# Design review: a minibinder for a putative Se/S carrier protein

The target is a putative Se/S carrier protein-like domain-containing protein from Eubacteriales, possibly a single domain of it.

Target sequence: MRPKELRIIVTFETTTAAMAFESEAKKRQIAGRLIPVPREITAGCGLSFSAPIEEKEQIYNLIQQLQYQQVLELII

Starting binder, 73 residues: SSDDEEERELLKRILRNLARESPEYRRQARLLIALLDGDDEDEIDEDDEELLREFARYFPDQYRRIVRFLRNN

This is the structural model for those sequences.
Amino acid sequence: MRPKELRIIVTFETTTAAMAFESEAKKRQIAGRLIPVPREITAGCGLSFSAPIEEKEQIYNLIQQLQYQQVLELII
Amino acid sequence: SSDDEEERELLKRILRNLARESPEYRRQARLLIALLDGDDEDEIDEDDEELLREFARYFPDQYRRIVRFLRNN
């Protein structure tokens, strides 16, 4: 069982946007992966990209270039 | 394990959503869902292999994630 930690969460309207975001994050070696949206969030396609909060600056760079719905910081 | 089952369901959710949203990837998505369920046919034919290569070209990270799952399960 993993301890909870502060993460940055990106949500998406479409699955293709979610997949494109994860693909670009991988190319830039940004830690993170797609997960089902956390229970606390109601979001479009039900997918989110979850990353350690340390990646926040790089995530903000990505959201300027890619489609997304919203960005949140959650302890999960 | 429960982590493997969560991964299987996440991958299937991604693929089902893709099939719903994008008719052009529907066949590839359904093939991959079948493989994840272990319901694969006795043989994957050449047309199926081409569909998988096409999917891997457009969605390489998701394909690698699926292949890794299948190898471990």

The site on the target spans helical residues T15, T16, M19, E22, S23 and K26, strand residues R33 to P36 and L47, and loop residues T14, C45 and G46. The binder's first helix runs from the target's strands toward T15, while its fourth helix faces target E22, S23 and K26. Both touch target M19.

Every structure here is computed, and every effect on binding is a prediction drawn from the modelled interface, with nothing measured. Each round alters the incumbent, the best design so far, and is compared with it.

## Round 1: position 17

The substitution is N to H at position 17, in the binder's first helix. N17 rests against target T15, hydrogen bonding to it and to the backbone of target C45.

The variant's predicted affinity is lower than the incumbent's, so N17 stays. H17 cannot be placed reliably, and a poor fit of the larger ring is only a guess.

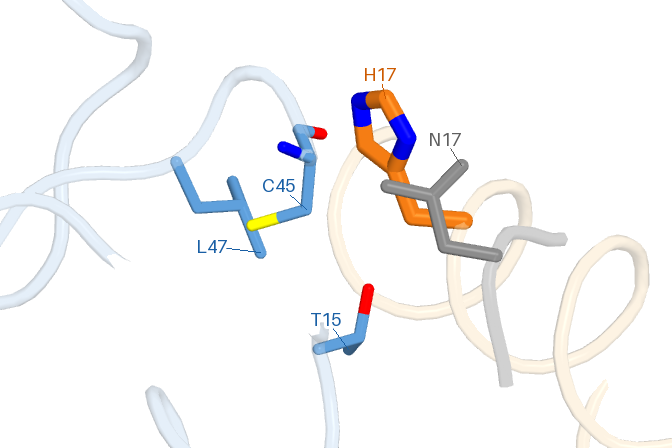
N to H at position 17 near target T15, C45 and L47, with the old side chain gray, the new one orange and target residues blue. The close-ups each come from a single predicted structure, whose polar contacts are dashed; only those that persist from model to model count as bonds in the text.

## Round 2: position 10

L to V at position 10 shortens a first-helix side chain that lies against target I35 and P36.

The substitution seems not to matter for predicted binding, and the incumbent is kept. The placement of V10 is uncertain, but the tie suggests that a smaller hydrophobic residue is tolerated.

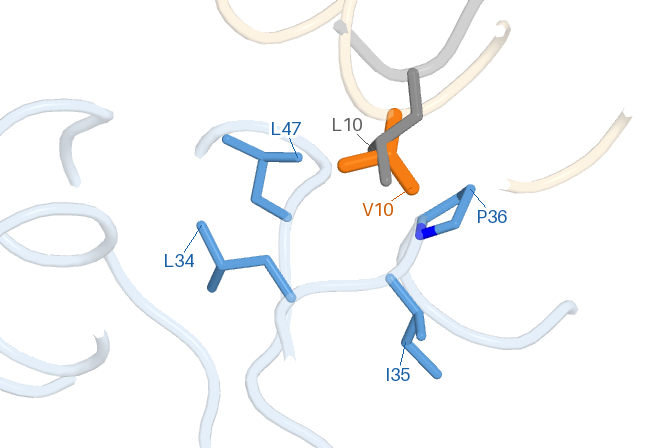
L to V at position 10, with target L34, I35, P36 and L47.

## Round 3: position 61

D to V at position 61 falls in the fourth helix, where D61 hydrogen bonds to target S23 and contacts both S23 and K26.

With valine included, the binder is expected to outbind the incumbent, and it takes over. V61 gives up the hydrogen bond and nestles against target E22, S23 and K26. It may suit the nonpolar stems of the long side chains there, and removing a negative charge near target E22 may also help.

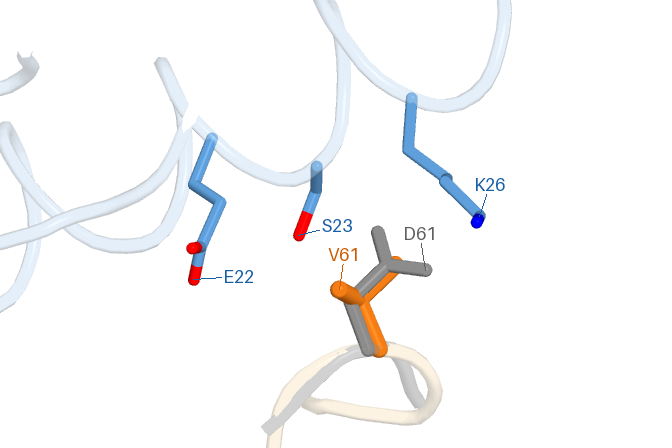
D to V at position 61, with target E22, S23 and K26.

## Round 4: positions 17 and 21

This round pairs N to Y at position 17 with E to Y at position 21. N17 touches target T15 and bonds to the backbone of target C45. E21 contacts target T14 and T15, hydrogen bonding to the side chain and backbone of the latter.

The predicted effect on affinity is strongly detrimental, and neither substitution is kept. Neither tyrosine has a dependable modelled position. Bulky rings on neighboring helical turns may crowd the area around target T15, though their effects cannot be separated here.

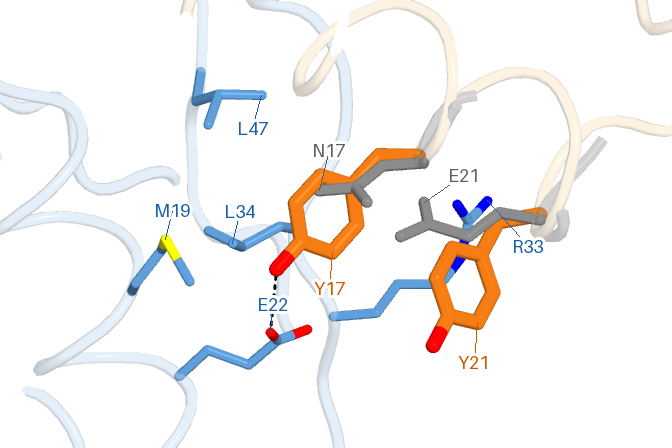
N to Y at position 17 and E to Y at position 21, the old binder overlaid on the new pose, with target M19, E22, R33, L34 and L47.

## Round 5: position 18

L to F at position 18 puts an aromatic ring where a first-helix leucine meets target M19.

Carrying F18, the binder is predicted to attach less firmly, so leucine remains. F18 still meets target M19. Binder E21 gains hydrogen bonds to target T16, while binder N17 loses its bond to the target C45 backbone, suggesting that the extra bulk nudges the helix.

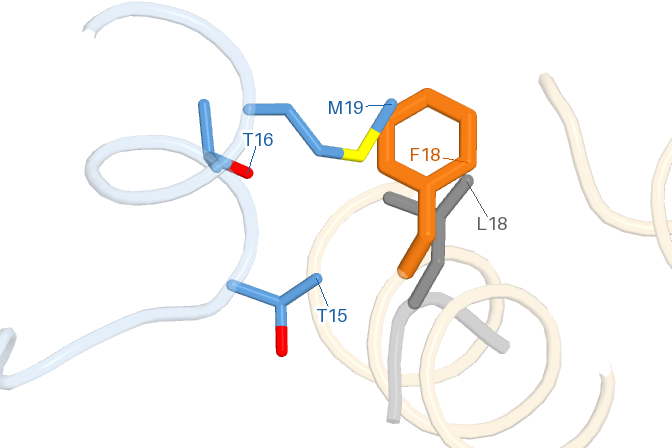
L to F at position 18, with target T15, T16 and M19.

## Round 6: position 55

F to D at position 55 changes a third-helix residue that only grazes target M19.

Predicted affinity falls far below the incumbent's, and F55 is retained. The model gives no trustworthy placement for D55. So little direct contact hardly explains the loss; F55 may instead support the binder's own hydrophobic core, where a charge would be costly.

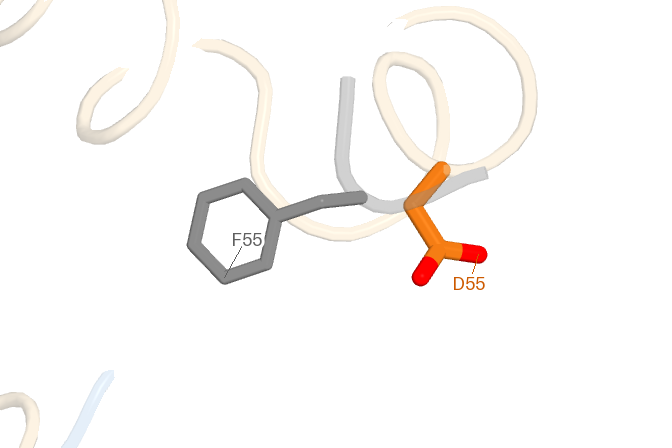
F to D at position 55, the old binder overlaid on the new pose, with no target residue close enough to draw.

## Round 7: position 13

The substitution is R to Y at position 13, in the first helix. In the incumbent, R13 makes only glancing contact with target P36, G46 and L47.

Tyrosine seems to help predicted binding greatly, and this design becomes the incumbent. Y13 lies against those same residues and hydrogen bonds to the backbone of target G46. Its ring probably covers the nonpolar patch better than a flexible, charged arginine can.

Nearby, binder I14 gains contact with target L34, and binder L18 with target T15. The salt bridge to target R33 passes from binder E7 to E6, and binder L10 leaves target I35 and P36.

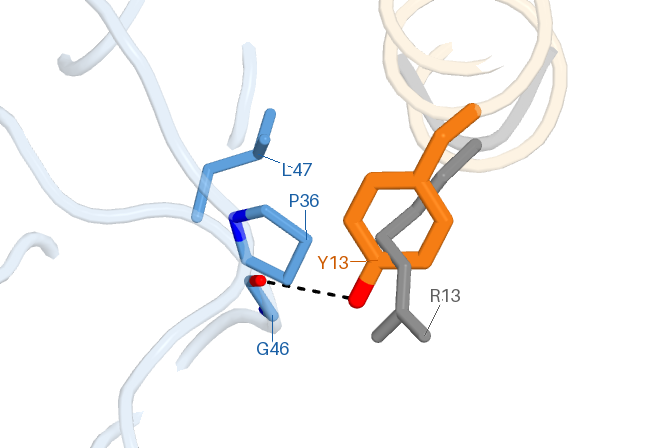
R to Y at position 13, with target P36, G46 and L47.

## Round 8: position 22

S to N at position 22 alters the loop after the first helix, where serine brushes target T16.

With asparagine included, the binder is predicted to track the incumbent closely, and S22 stays. N22 also just brushes target T16. Binder E21 picks up target T14 as binder Y25 loses target T16, changes that may offset each other.

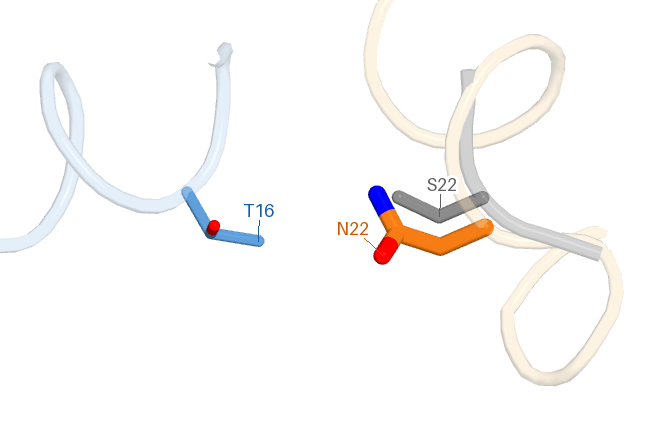
S to N at position 22, with target T16.

## Round 9: position 62

Q to V at position 62 replaces a fourth-helix glutamine that leans on target M19 and hydrogen bonds to its backbone, as well as to target E22 and S23.

The computed effect on affinity is severely detrimental, so Q62 is kept. V62 still touches target M19 but makes none of the hydrogen bonds, and first-helix contacts with target R33, L34 and T15 are lost too. Glutamine's reach and polar tip probably help seat the whole binder.

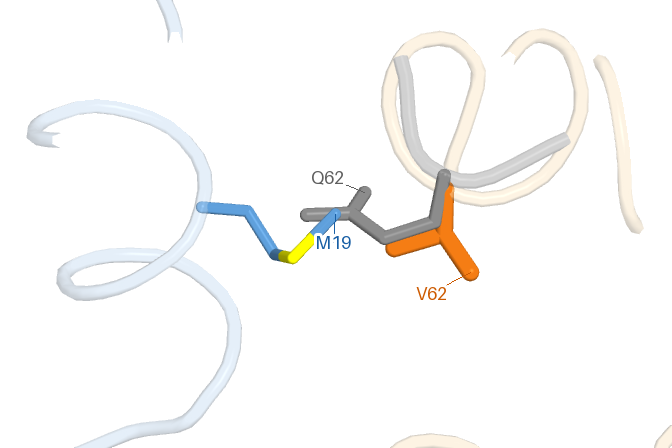
Q to V at position 62, the old binder overlaid on the new pose, with target M19.

## Round 10: position 21

E to Y at position 21 now comes alone. E21 sits against target T15, hydrogen bonding to its side chain and backbone.

Carrying Y21, the binder is expected to attach much less firmly, and the incumbent stands. The ring rests on target C45 instead. The backbone of binder N17 gains a bond to target T15, while binder E6 and L10 lose target R33 and L34, respectively. The likely cost is the carboxylate, which can accept hydrogen bonds from both a threonine hydroxyl and a backbone amide.

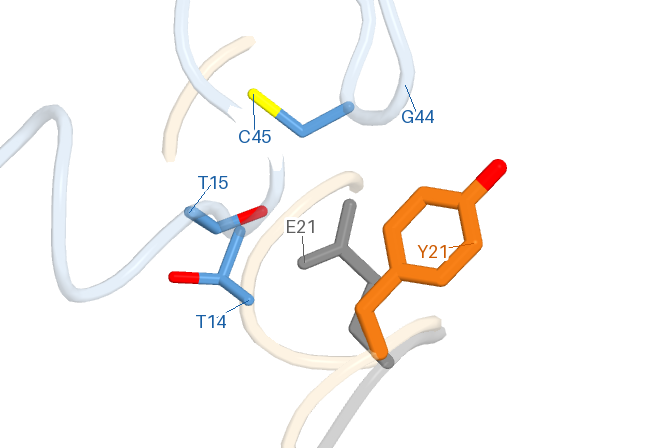
E to Y at position 21, with target T14, T15, G44 and C45.

## Round 11: position 65

R to V at position 65 replaces a fourth-helix arginine that forms a salt bridge with target E22.

The variant's modelled affinity is lower than the incumbent's, and it is set aside. V65 has no consistent contact with the target. Binder E6 loses its salt bridge, and binder L10 moves from target L34 to P36. Valine may be too short and nonpolar for this charged edge, and it is also a poorer helix former.

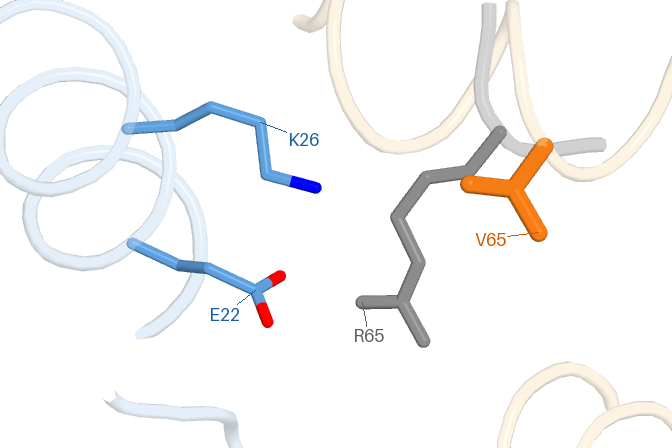
R to V at position 65, with target E22 and K26.

## Round 12: positions 13 and 61

Y to F at position 13 comes with V to D at position 61. Y13 covers target P36, G46 and L47 and bonds to the G46 backbone; V61 contacts target S23 and K26.

The pair seems to hurt predicted binding, and neither is carried forward. F13 keeps the packing without the hydrogen bond, while D61 bonds to target S23 but leaves K26. Among other shifts, binder Q62 loses its bond to the target M19 backbone. Aspartate already trailed valine in round 3, so this result does not establish what the tyrosine hydroxyl is worth.

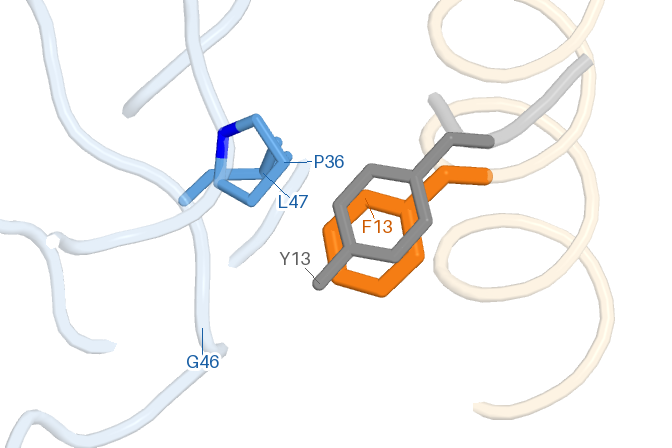
Y to F at position 13, with target P36, G46 and L47.

## Round 13: position 21

E to H at position 21 exchanges the glutamate bonded to target T15 for a polar ring.

As long as H21 is included, the binder is predicted to underperform the incumbent, so E21 stays. Histidine only skims target T15 and C45. Binder N17 gains contacts, but binder Y13 no longer packs against target G46. Polarity alone apparently cannot reproduce glutamate's hydrogen bonds.

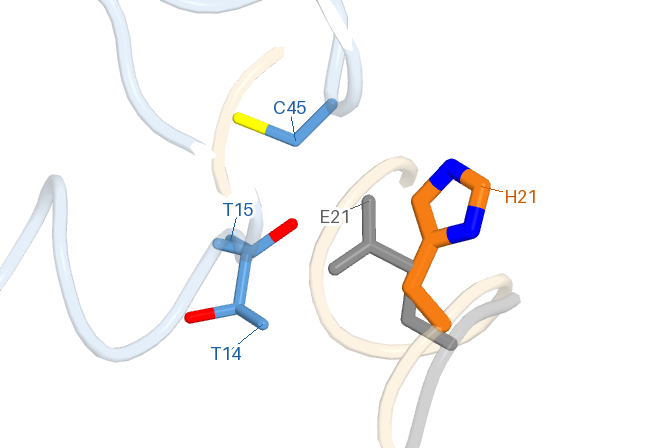
E to H at position 21, with target T14, T15 and C45.

## Round 14: positions 13 and 62

This round combines Y to R at position 13 with Q to F at position 62. Y13 occupies the target patch of P36, G46 and L47, and Q62 hydrogen bonds to target M19, E22 and S23.

The expected effect on affinity is heavily detrimental, and the incumbent is unchanged. R13 scarcely reaches target P36 and G46, and F62 touches target M19 without hydrogen bonding. Binder E7 and L10 return to their starting contacts. Rounds 7 and 9 suggest that both substitutions could contribute, in unknown shares.

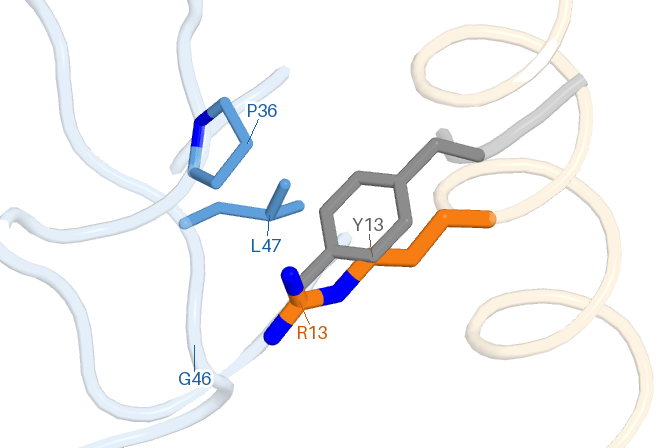
Y to R at position 13, with target P36, G46 and L47.

## Round 15: position 21

E to L at position 21 puts a hydrophobic side chain where glutamate hydrogen bonds to target T15.

Carrying L21, the binder is modelled to attach far less firmly, and glutamate is retained. No reliable pose emerges for L21. Its side chain cannot hydrogen bond, which fits the inference that the bonds to target T15 anchor this end of the helix.

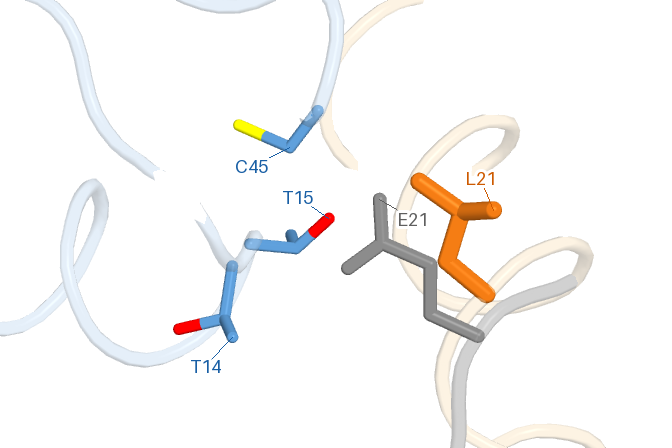
E to L at position 21, with target T14, T15 and C45.

## Round 16: positions 47 and 65

D to G at position 47 accompanies R to Q at position 65. Binder D47, in the third helix, has no lasting target contact, and R65 forms a salt bridge with target E22.

Predicted affinity rises above the incumbent's, and both substitutions are carried forward. G47 likewise makes no stable contact, Q65 lightly touches target E22 and K26, and binder E6 loses its salt bridge to target R33. These contacts do not explain the gain, and neither substitution can be credited alone.

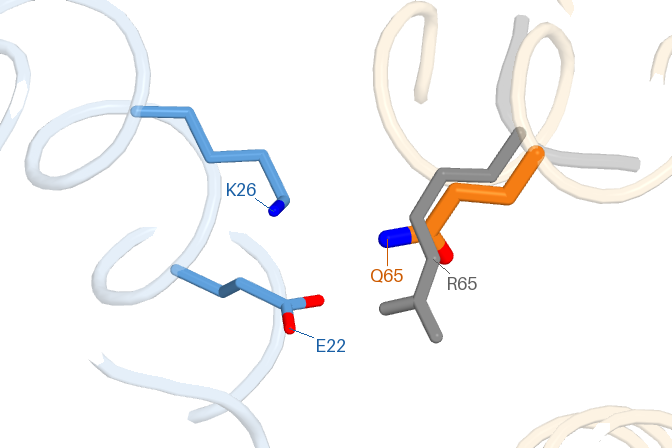
R to Q at position 65, with target E22 and K26.

## Round 17: position 22

S to D at position 22 adds a negative charge to the binder loop, where serine just reaches target T16.

Aspartate seems to hurt computed binding, so serine stays. D22 also makes only faint contact with target T16. Binder N17 gains a bond to the target C45 backbone and binder V61 reaches target E22, neither of which explains a loss. Since similarly sized asparagine was tolerated, the charge may be responsible, perhaps because it adjoins binder E21.

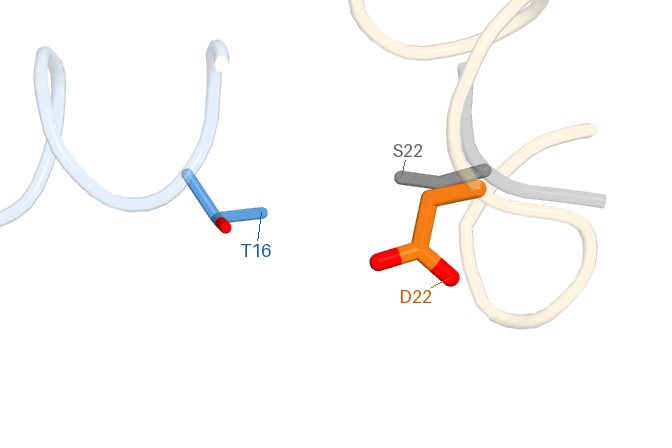
S to D at position 22, with target T16.

## Round 18: position 18

L to F at position 18 is tried on the present incumbent, in which L18 contacts both target T15 and M19.

With F18 included, the binder is expected to underperform the incumbent by a wide margin, and L18 is kept. F18 contacts only target M19, and the binder's pose shifts. As in round 5, the ring seems too bulky for the space.

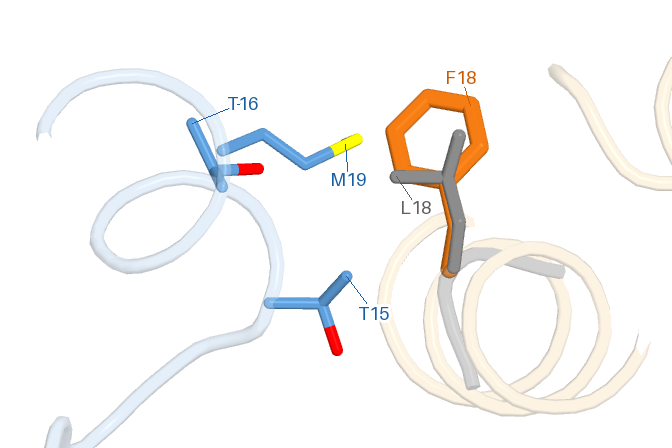
L to F at position 18, with target T15, T16 and M19.

## The best design and what the target wants

The best design comes from round 16 and carries R to Y at position 13, D to G at position 47, D to V at position 61 and R to Q at position 65. It is predicted to bind far better than the starting design, and its interface is modelled with confidence.

Final sequence: SSDDEEERELLKYILRNLARESPEYRRQARLLIALLDGDDEDEIDEGDEELLREFARYFPVQYRQIVRFLRNN

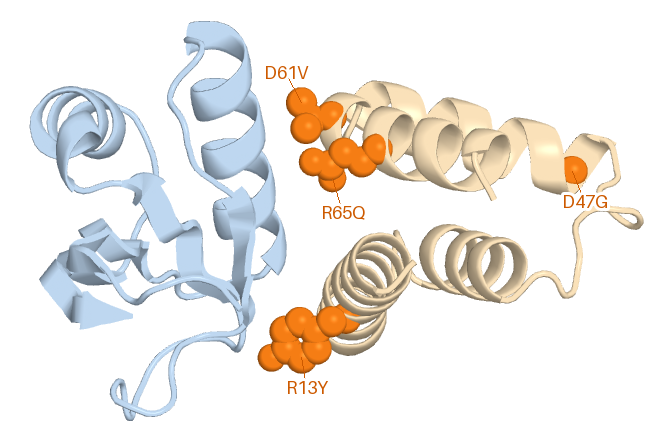
The whole final complex, with the target pale blue, the binder pale orange and the side chains that differ from the start as orange spheres.

The predictions favor a hydrophobic center around target M19, supplied by binder I14, L18 and F59, with hydrogen bonds on either side. Position 13 does best with tyrosine, which covers target P36, G46 and L47 and bonds to the G46 backbone. Position 21 favors glutamate bonded to target T15, and position 62 favors glutamine, which touches target M19 while bonding to target E22. Leucine is preferred at 18, asparagine at 17, and valine over aspartate at 61.

The edges look more forgiving: valine at 10 and asparagine at 22 leave predicted binding about the same. The final design has no salt bridge to target R33 or E22, although glutamine at 65 is supported only together with glycine at 47.

The predictions argue against the rings tried at 17 and 18, against tyrosine, histidine or leucine at 21, and against nonpolar replacements at 62. They also disfavor valine at 65 and aspartate at 22 or 55, where even positions with little target contact prove sensitive in the model.